Picture the face of the target that the binder covers: a shallow patch where strands meet loops, greasy in places, acidic in others, with stretches of exposed backbone. The target is the L,D-TPase catalytic domain-containing protein from Lactococcus lactis, and the chain shown may be one domain of it. L,D-transpeptidases cross-link the peptidoglycan of bacterial cell walls. The binder is a nanobody, a single antibody domain that reaches its target through three loops, CDR1, CDR2 and CDR3. All the structures and outcomes here are computed, not measured.

Target sequence: MNTTTPSGNYATQAETAPHFYNAGEGMGANYAVSWKDHGIYLFHSVPVDGNGNYIMSEANKLGKTPSSHGCIRLSIYDSKWLYNQALSGTLPVGTPVSISRKKILI
Starting binder sequence: QVQLVESGGGLVRPGGSLRLSCAASGSSISNYLLGWYRQAPGKQRELVARISIKGLTAYADSVKGRFTISRDNAKNAVYLQMNSLKPEDTAVYYCNAQDPRDDRYNYWGQGTQVTVSS

In silico complex, binder last:
């Protein structure tokens, strides 16, 4: 799978989830919002385990290691905020997303 | 090659519920973007609901809160739970499977009729 976040200009997509889990990796996340390939590249929370508990060793890596599988990890607060903005329509589908090596603008 | 067969359509009164099923064969759907579309007479086919490989969903505004899409990769199936049905939901409902990265792989079922009428 793609292990790096692709740089470029994208837009938010309609696919969202309050929660997802990948049993093969033993990790999931909350508050997912798609920005590329209809649910493949996501904004989401720091990771959760199979019981939905936040994995604190992964939370402590926020901002220190590359994101998993090209997705963008956000704090619990920021991911929940973004997800709720997407659900309400305040952040409509098609909202520009700009990704570079040093920053992400949304 | 993926073959898709819908079932579960029928006649129901307003406010009723139906559960549509789509059985896939030929190949696994686990790596496909799955969806339900509908077409009423004289209208264009429209997206109803879509579910990604990771289970992220999208819904048409007209069905949000009433319809729920789900997938079961082990059974090679996708479902649409339709609650609080309205006459405006009357249409032929189609199952779709497509590769989100390669639009050459895009498969459709033959459709199942849903009729919501007094």
């Amino acid at each position: 799978m793609n292990t790096t976040t692709p740089s470029g200009n994208y837009a938010t997509q309609a696919e969202t989830a309050p929660h997802f889990y990948n049993a093969g990796e033993g990790m999931g996340a909350n508050y997912a919002v798609s920005w590329k390939d209809h649910g493949i590249y996501l904004f989401h929370s720091v990771p959760v385990d199979g019981n939905g508990n936040y994995i604190m060793s992964e939370a402590n890596k926020l901002g220190k290691t590359p994101s998993s599988h090209g997705c963008i990890r956000l704090s619990i607060y920021d991911s929940k905020w973004l997800y709720n903005q997407a659900l309400s329509g305040t952040l409509p589908v098609g909202t520009p997303v700009s990704i570079s090596r040093k920053k992400i603008l949304i | 090659q993926v073959q898709l067969v819908e079932s579960g359509g029928g006649l129901v009164r307003p406010g009723g519920s139906l559960r549509l099923s789509c059985a896939a064969s030929g190949s696994s759907i686990s790596n496909y973007l799955l969806g339900w579309y509908r077409q009423a007479p004289g209208k264009q086919r429209e997206l109803v609901a879509r579910i990604s490989i990771k289970g992220l969903t999208a819904y048409a505004d007209s069905v949000k809160g009433r319809f729920t899409i789900s997938r079961d990769n082990a059974k090679n199936a996708v479902y649409l739970q339709m609650n609080s049905l309205k006459p405006e939901d009357t249409a032929v409902y189609y199952c779709n499977a497509q590769d989100p990265r390669d639009d050459r792989y895009n498969y459709w079922g033959q459709g199942t009729q849903v009729t919501v009428s007094s």

Residues are numbered sequentially along each chain, so the binder's numbers are not those of a standard antibody scheme. On the target, the strands supply Phe20, Ala32, Ile40, Tyr41 and Leu42, while the loops supply Ala14 to Pro18, Asp37 to Gly39, and Cys71.

The starting binder is the first template. In its modelled complex, CDR2 does most of the work. Its Arg50 forms a salt bridge with the target's Glu15, Ser52 rests against Gly39, and Ala58 sits on Ala14 and Glu15. Leu56 reaches Glu15, Thr16, Ala17, Ala32 and Leu42, and the backbone of Thr57 hydrogen-bonds to the backbone of Thr16. From CDR1, Leu33 meets His38. From CDR3, Pro100 meets Ile40 and Arg101 meets Asp37. Which of these can change?

What does the mutation P100K do, in CDR3?

Prediction: the mutant is predicted to bind far worse, and the template stands. The binder's Pro100 lies against the target's Ile40, a small nonpolar contact. With Lys100 the model finds no placement it can trust, so no new contacts can be read. A likely reason is that a charged side chain is a poor partner for greasy Ile40.

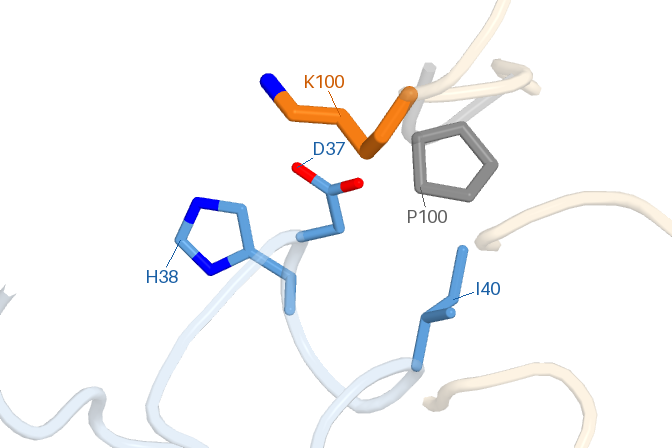
Close-up of P100K, with the old side chain in gray, the new one in orange, and the target's Asp37, His38 and Ile40 in blue. Here and below, any dashes link polar atoms that lie close in one sampled model; the text counts only contacts that most of the models share.

Now take two loops at once, L33M in CDR1 + R101M in CDR3. How does the pair fare?

Prediction: binding is predicted to weaken greatly, so the template is unchanged. Leu33 touches the target's His38 and Arg101 touches Asp37; once both are methionine, neither contact can be placed with confidence. Losing a positive charge beside acidic Asp37 may contribute, but the mutations come together and the blame cannot be divided.

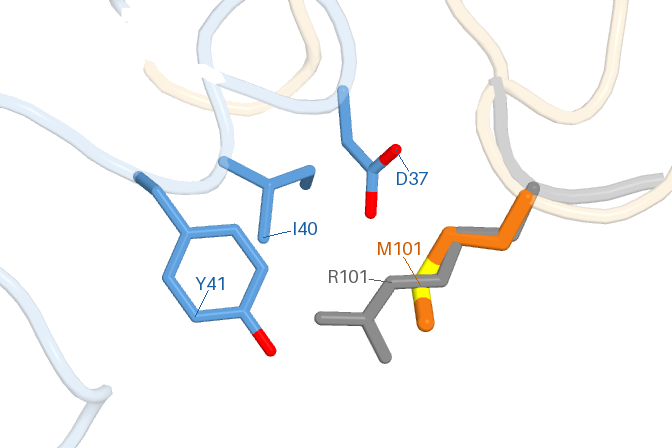
Close-up of R101M near the target's Asp37, Ile40 and Tyr41.

In CDR2, what follows from I53Y?

Prediction: this mutant is predicted to bind better, and it becomes the new template. The binder's Ile53 only grazes the target's Ile40, whereas Tyr53 lies firmly against it. The neighboring Lys54 also gains a contact with Phe20. The larger aromatic side chain probably offers Ile40 more surface to rest on.

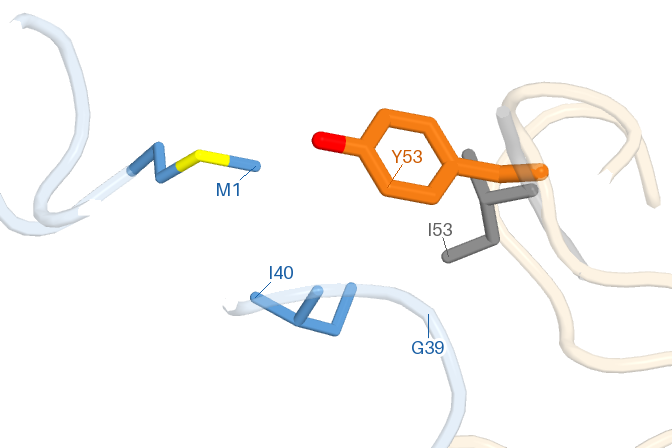
Close-up of I53Y near the target's Met1, Gly39 and Ile40.

Return to CDR3, with Tyr53 now in the template. What does R101L do by itself?

Prediction: the mutant is predicted to bind far worse; the template keeps Arg101. In this template, Arg101 touches both Asp37 and Ile40 of the target. Leucine could in principle suit Ile40, yet the modelled complex is no longer reliable. The inference is that the positive charge near Asp37 matters, since leucine removes it.

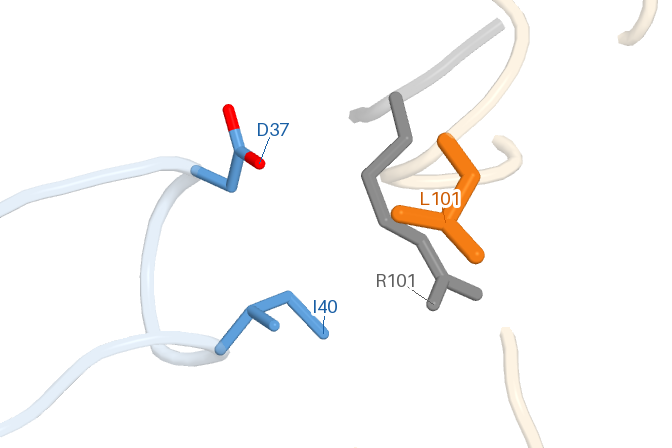
Close-up of R101L, laid onto the earlier design's pose, with the target's Asp37 and Ile40.

Suppose two neighbors in CDR2 change together, G55E + L56N. What is the result?

Prediction: the pair is predicted to weaken binding severely, and the template is kept. Gly55 makes only a slight contact with the target's Ala17, but Leu56 spans Glu15, Thr16, Ala17, Ala32 and Leu42. No dependable arrangement survives the double change. Polar asparagine is probably a poor match for the nonpolar part of that surface, and Glu55 adds a negative charge near Glu15. Which mutation costs more is unknown.

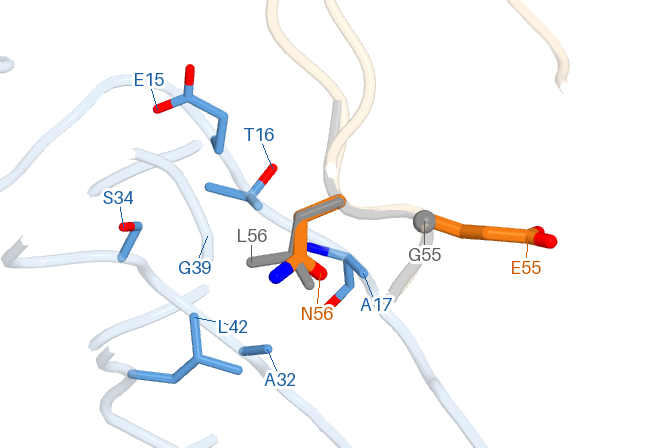
Close-up of L56N and G55E, laid onto the earlier design's pose, with the target's Glu15, Thr16, Ala17, Ala32, Ser34, Gly39 and Leu42.

If position 56 is greasy, what about a much larger greasy side chain, L56W?

Prediction: far worse binding is predicted, and Leu56 remains in the template. The leucine's five contacts, from Glu15 to Leu42 on the target, give way to a complex the model cannot place securely. Tryptophan is nonpolar enough, so its bulk is the likelier problem.

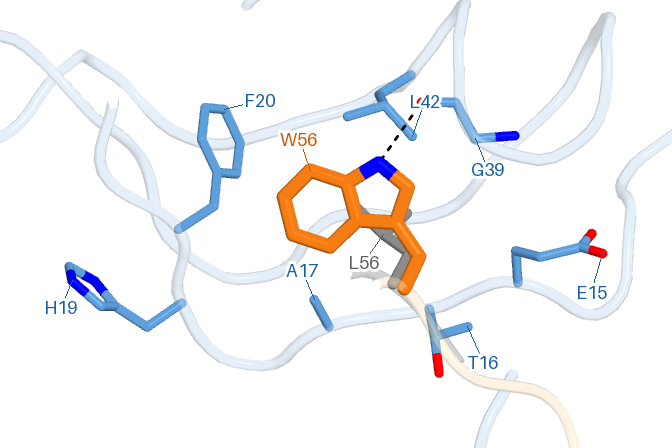
Close-up of L56W near the target's Glu15, Thr16, Ala17, His19, Phe20, Gly39 and Leu42.

What happens when the template's tyrosine at position 53 is shortened, by Y53T?

Prediction: the mutant is predicted to bind worse, though the drop is not among the largest, and Tyr53 stays. Here the new contact can be read: Thr53 just grazes the target's Ile40, where Tyr53 lies against it. This matches the weak touch of the original isoleucine and suggests that the tyrosine's size and aromatic ring are useful here.

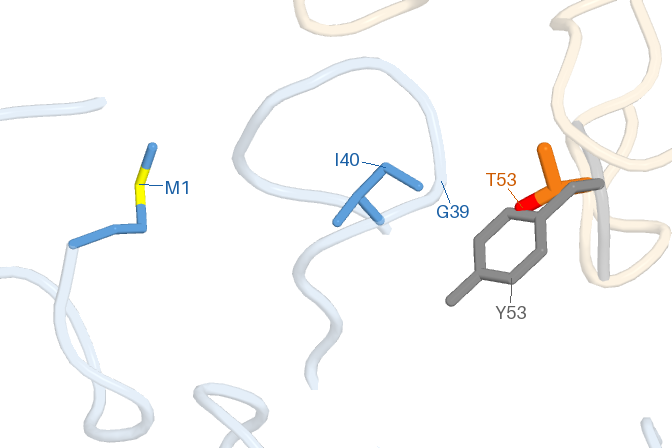
Close-up of Y53T near the target's Met1, Gly39 and Ile40.

Next, R50Y + S52T, both in CDR2. Can the template absorb them?

Prediction: the pair is predicted to bind far worse, and the template holds. Arg50 forms the salt bridge with the target's Glu15 and also touches His38, while Ser52 sits on Gly39. None of this can be located with confidence in the mutant. Tyrosine has no positive charge to pair with Glu15, which is a plausible cost, but the added bulk of Thr52 could matter as well.

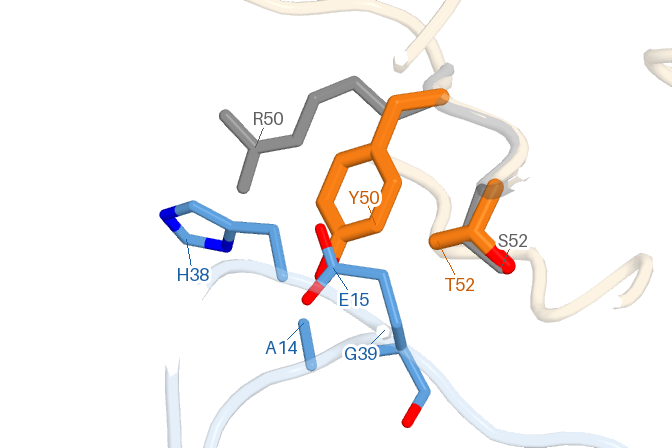
Close-up of R50Y and S52T, laid onto the earlier design's pose, with the target's Ala14, Glu15, His38 and Gly39.

Consider a gentler-looking pair, L56M + T57S. Does it pass?

Prediction: no; binding is predicted to weaken greatly, and the template does not change. Leu56 covers its five target residues, and Thr57 contributes a hydrogen bond from its backbone to the backbone of Thr16. Both changes are chemically modest, and serine still has a backbone to offer. The contacts do not explain so large a loss.

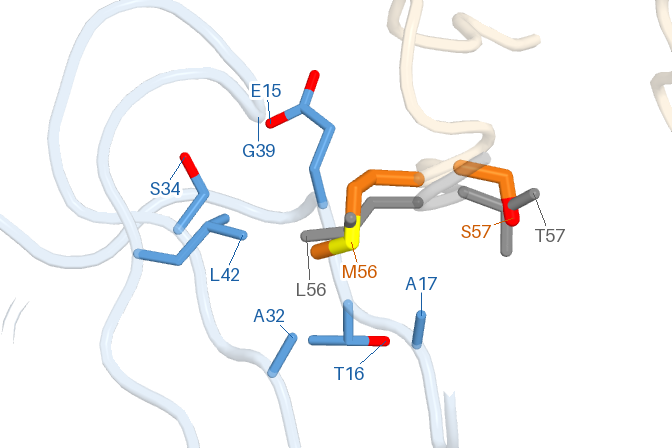
Close-up of L56M and T57S near the target's Glu15, Thr16, Ala17, Ala32, Ser34, Gly39 and Leu42.

What of L56I in CDR2 + P100L in CDR3?

Prediction: the mutant is predicted to bind far worse, so the template is retained. Leu56 has its broad contact, and Pro100 lies against the target's Asp37 in this template. With both replaced, the pose is too uncertain to interpret. All the side chains involved are nonpolar, so polarity offers no ready explanation, and the pair does not show which change does the harm.

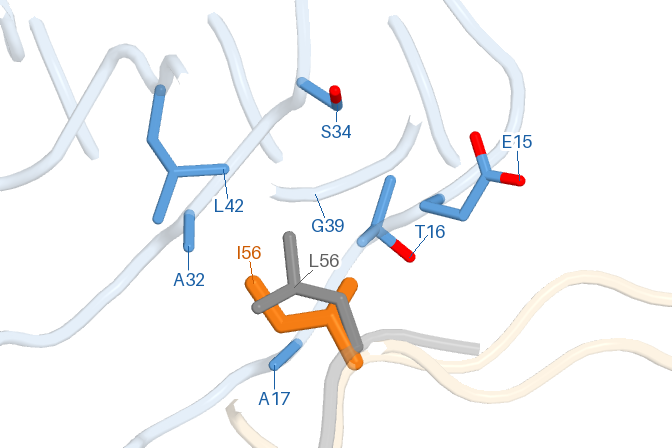
Close-up of L56I, laid onto the earlier design's pose, with the target's Glu15, Thr16, Ala17, Ala32, Ser34, Gly39 and Leu42.

Pair L56I with a different partner, T57Y. What now?

Prediction: this mutant is predicted to bind better, and it becomes the template. Ile56 still touches the target's Glu15, Thr16, Ala17 and Leu42; it loses Ala32 but adds Phe20 and Gly39. Tyr57 keeps the backbone hydrogen bond to Thr16 and adds contacts with Ala17 and Pro18. Nearby, the side chain of Ser52 now hydrogen-bonds to the backbone of Gly39, and that of Lys54 to the backbone of Ile40, although Lys54 leaves Phe20. Tyrosine's larger surface plausibly helps, but the credit belongs to the pair.

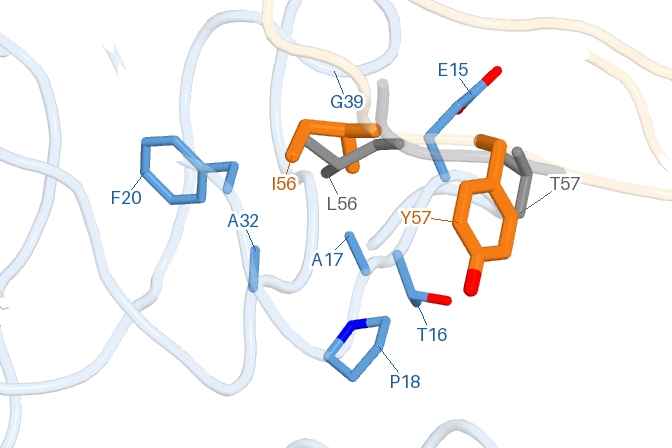
Close-up of L56I and T57Y near the target's Glu15, Thr16, Ala17, Pro18, Phe20, Ala32 and Gly39.

With Ile56 and Tyr57 in place, what does I56S + Y57M do?

Prediction: binding is predicted to fall sharply, and the template is kept. Ile56 reaches six target residues and Tyr57 covers Ala17 and Pro18; neither set of contacts can be confirmed in the mutant. Serine is small and polar, so it probably cannot replace isoleucine's greasy surface. The share owed to Met57 is not separable.

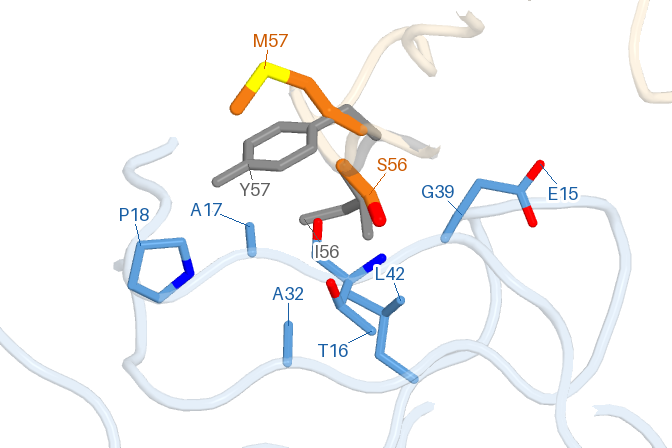
Close-up of I56S and Y57M, laid onto the earlier design's pose, with the target's Glu15, Thr16, Ala17, Pro18, Ala32, Gly39 and Leu42.

How much hangs on the single CDR1 contact? Try L33A.

Prediction: the mutant is predicted to bind far worse, and Leu33 stays in the template. Leu33 touches only the target's His38, yet trimming it to alanine leaves no pose worth trusting. Alanine's smaller side chain probably gives up much of that contact, though one lost neighbor seems a thin explanation for so large an effect.

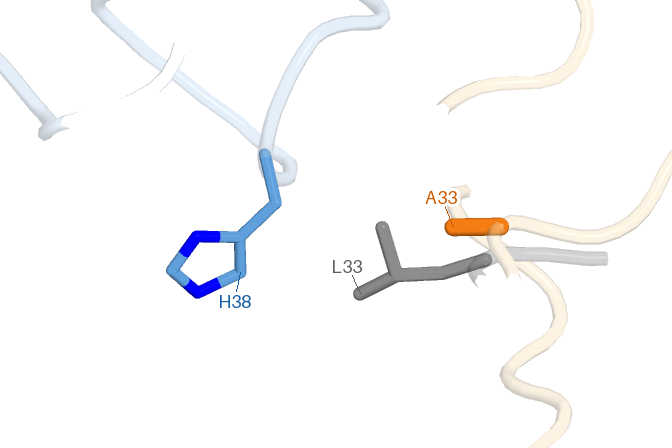
Close-up of L33A near the target's His38.

What if Y57T restores the starting residue at 57 while Ile56 remains?

Prediction: far worse binding is predicted, so the template keeps Tyr57. Tyr57 rests on the target's Ala17 and Pro18 and has its backbone bond to Thr16. Threonine is too small to offer the same surface, which may be the cause. Yet Thr57 serves in the earlier template beside Leu56, so the need for tyrosine appears to depend on its surroundings.

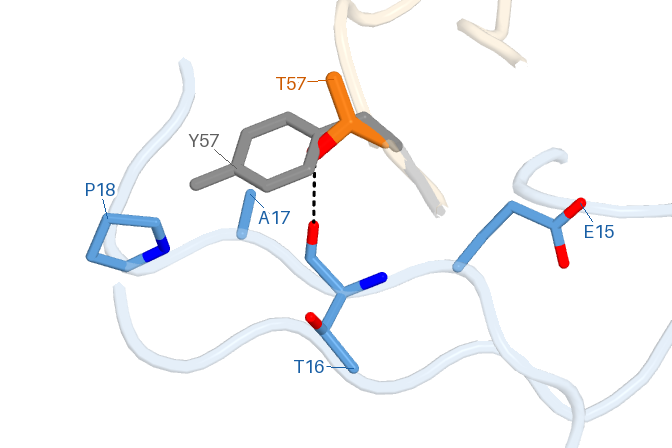
Close-up of Y57T near the target's Glu15, Thr16, Ala17 and Pro18.

Consider S52I in CDR2 + R101D in CDR3. What becomes of the complex?

Prediction: the pair is predicted to weaken binding severely, and the template is unchanged. The side chain of Ser52 hydrogen-bonds to the backbone of the target's Gly39, and Arg101 touches Ile40. Isoleucine's side chain cannot hydrogen-bond, and aspartate reverses the charge in a region that includes Asp37. Either could hurt; with no reliable pose, the two cannot be weighed.

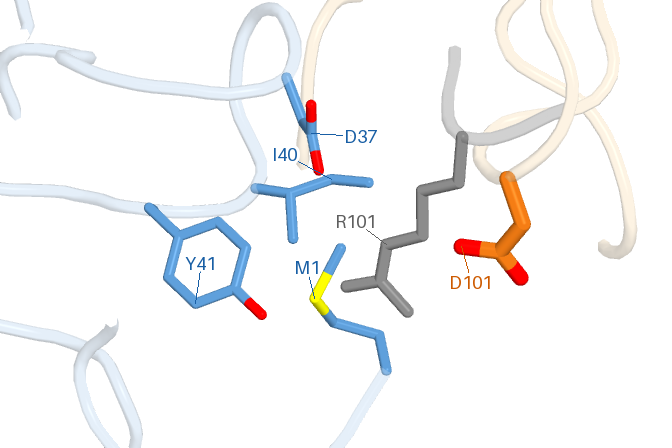
Close-up of R101D, laid onto the earlier design's pose, with the target's Met1, Asp37, Ile40 and Tyr41.

Then take position 52 alone, with a residue that keeps the hydroxyl: S52T. Is that enough?

Prediction: it is not; the mutant is predicted to bind far worse, and Ser52 remains. Serine's contact and hydrogen bond at the target's Gly39 can no longer be placed with confidence. Since threonine can still hydrogen-bond, its extra bulk is the likelier fault.

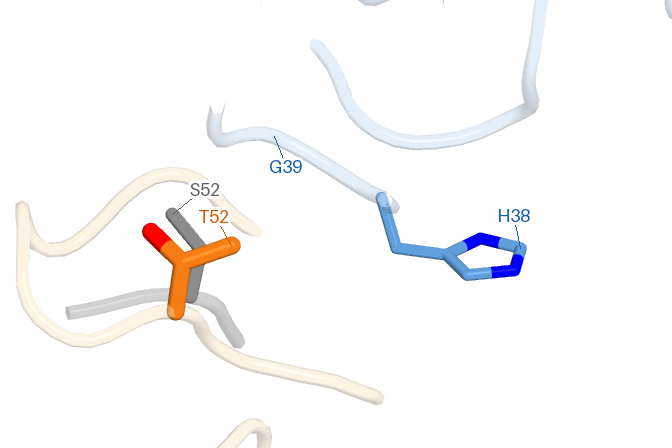
Close-up of S52T near the target's His38 and Gly39.

What about G55N + P100D, one mutation in each of CDR2 and CDR3?

Prediction: binding is predicted to be far weaker, and the template stands. This time the contacts are readable. Asn55 grazes the target's Ala17 just as Gly55 does. Pro100 rests on Asp37 and Ile40, but Asp100 makes only faint contact with Asp37, His38 and Ile40. Elsewhere Ile56 loses Ala17 and Arg101 loses Ile40. Placing one acidic side chain near another, Asp37, is a plausible source of trouble, though the pair is not separated.

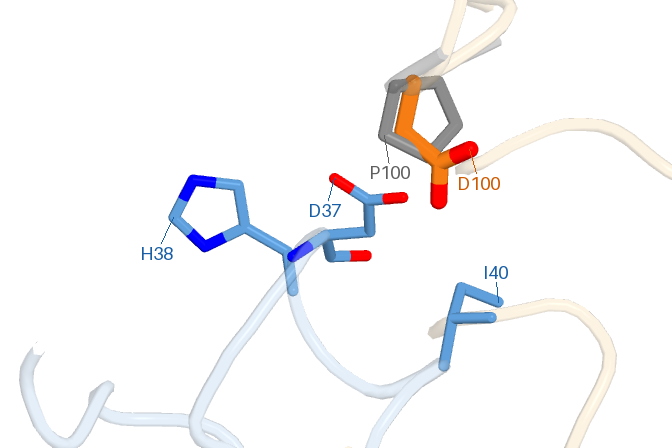
Close-up of P100D near the target's Asp37, His38 and Ile40.

What if two CDR2 positions return to their starting residues, through Y53I + I56L?

Prediction: the mutant is predicted to bind worse, a plain loss rather than a severe one, and the template is kept. Ile53 still rests on the target's Ile40. Leu56 regains Ala32 but gives up Phe20 and Gly39. The hydrogen bond from Ser52 to Gly39 disappears, as does Tyr57's contact with Ala17. These losses fit the weaker prediction, but they belong to the two changes jointly.

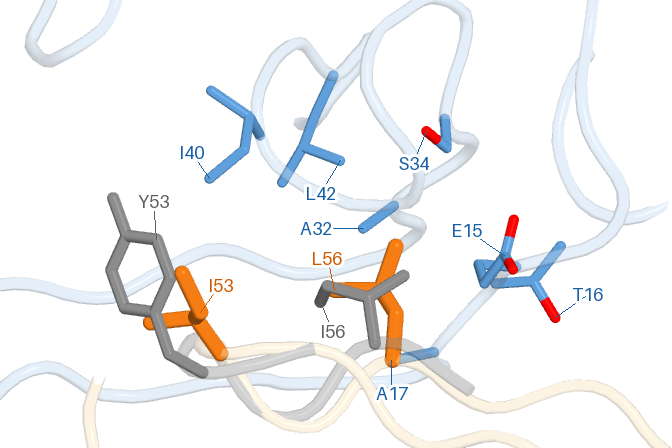
Close-up of I56L and Y53I near the target's Glu15, Thr16, Ala17, Ala32, Ser34, Ile40 and Leu42.

Finally, can CDR2 take two more aromatic rings, G55F + I56Y?

Prediction: the mutant is predicted to bind far worse, and the template survives. Gly55 barely meets the target's Ala17, while Ile56 touches six residues from Glu15 to Leu42. Neither replacement can be placed reliably. Two large rings side by side may simply be too bulky here, but which one matters more is open.

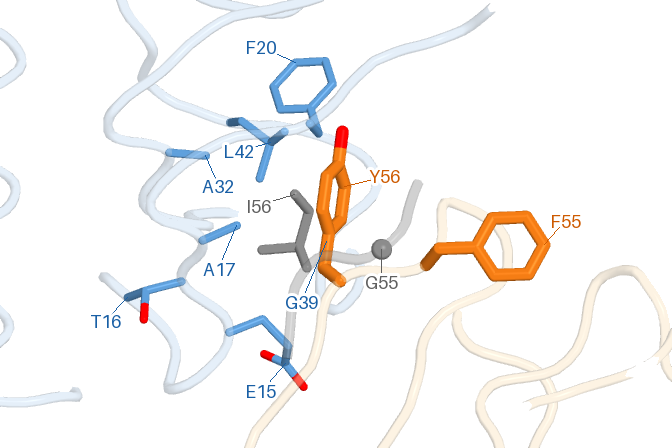
Close-up of I56Y and G55F near the target's Glu15, Thr16, Ala17, Phe20, Ala32, Gly39 and Leu42.

The best design overall is therefore the template carrying I53Y + L56I + T57Y. It is predicted to bind far better than the starting binder, with moderate confidence in its modelled interface.

Final binder sequence: QVQLVESGGGLVRPGGSLRLSCAASGSSISNYLLGWYRQAPGKQRELVARISYKGIYAYADSVKGRFTISRDNAKNAVYLQMNSLKPEDTAVYYCNAQDPRDDRYNYWGQGTQVTVSS

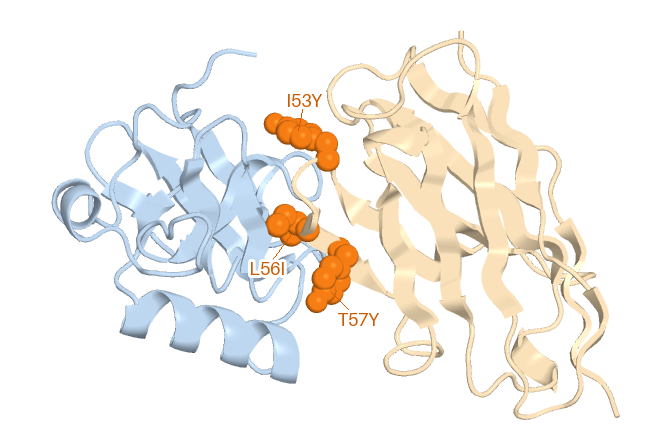
The whole final complex, with the target in pale blue, the binder in pale orange, and the side chains that differ from the start as orange spheres.

So what does this target want from a binder? The predictions favor a CDR2 that carries most of the interface. At 53, they favor a tyrosine against the target's Ile40; threonine does worse alone, and isoleucine does worse in both comparisons, one of them shared with a change at 56. At 56, they favor a mid-sized greasy side chain: leucine works in the early template and isoleucine works beside Tyr57, while tryptophan alone fails badly. Asparagine, serine, methionine and tyrosine also fail there, but always with a partner mutation. At 57, tyrosine is strongly favored once Ile56 is present, covering Ala17 and Pro18.

Small matters too. Serine at 52 is favored beside Gly39, and even threonine is costly. Glycine at 55 is the cautious choice, although its replacements are never tested alone. Arginine at 50 suits acidic Glu15, but its only replacement comes paired with S52T.

Outside CDR2, the predictions favor leucine at 33 against His38, with alanine clearly poor, and arginine at 101 near Asp37 and Ile40, with leucine clearly poor. Proline at 100 is preferred to lysine; leucine and aspartate also do badly there, though only in pairs. Above all, avoid putting charge against Ile40, bulk into tight spots, or polar groups where position 56 meets its greasy neighbors.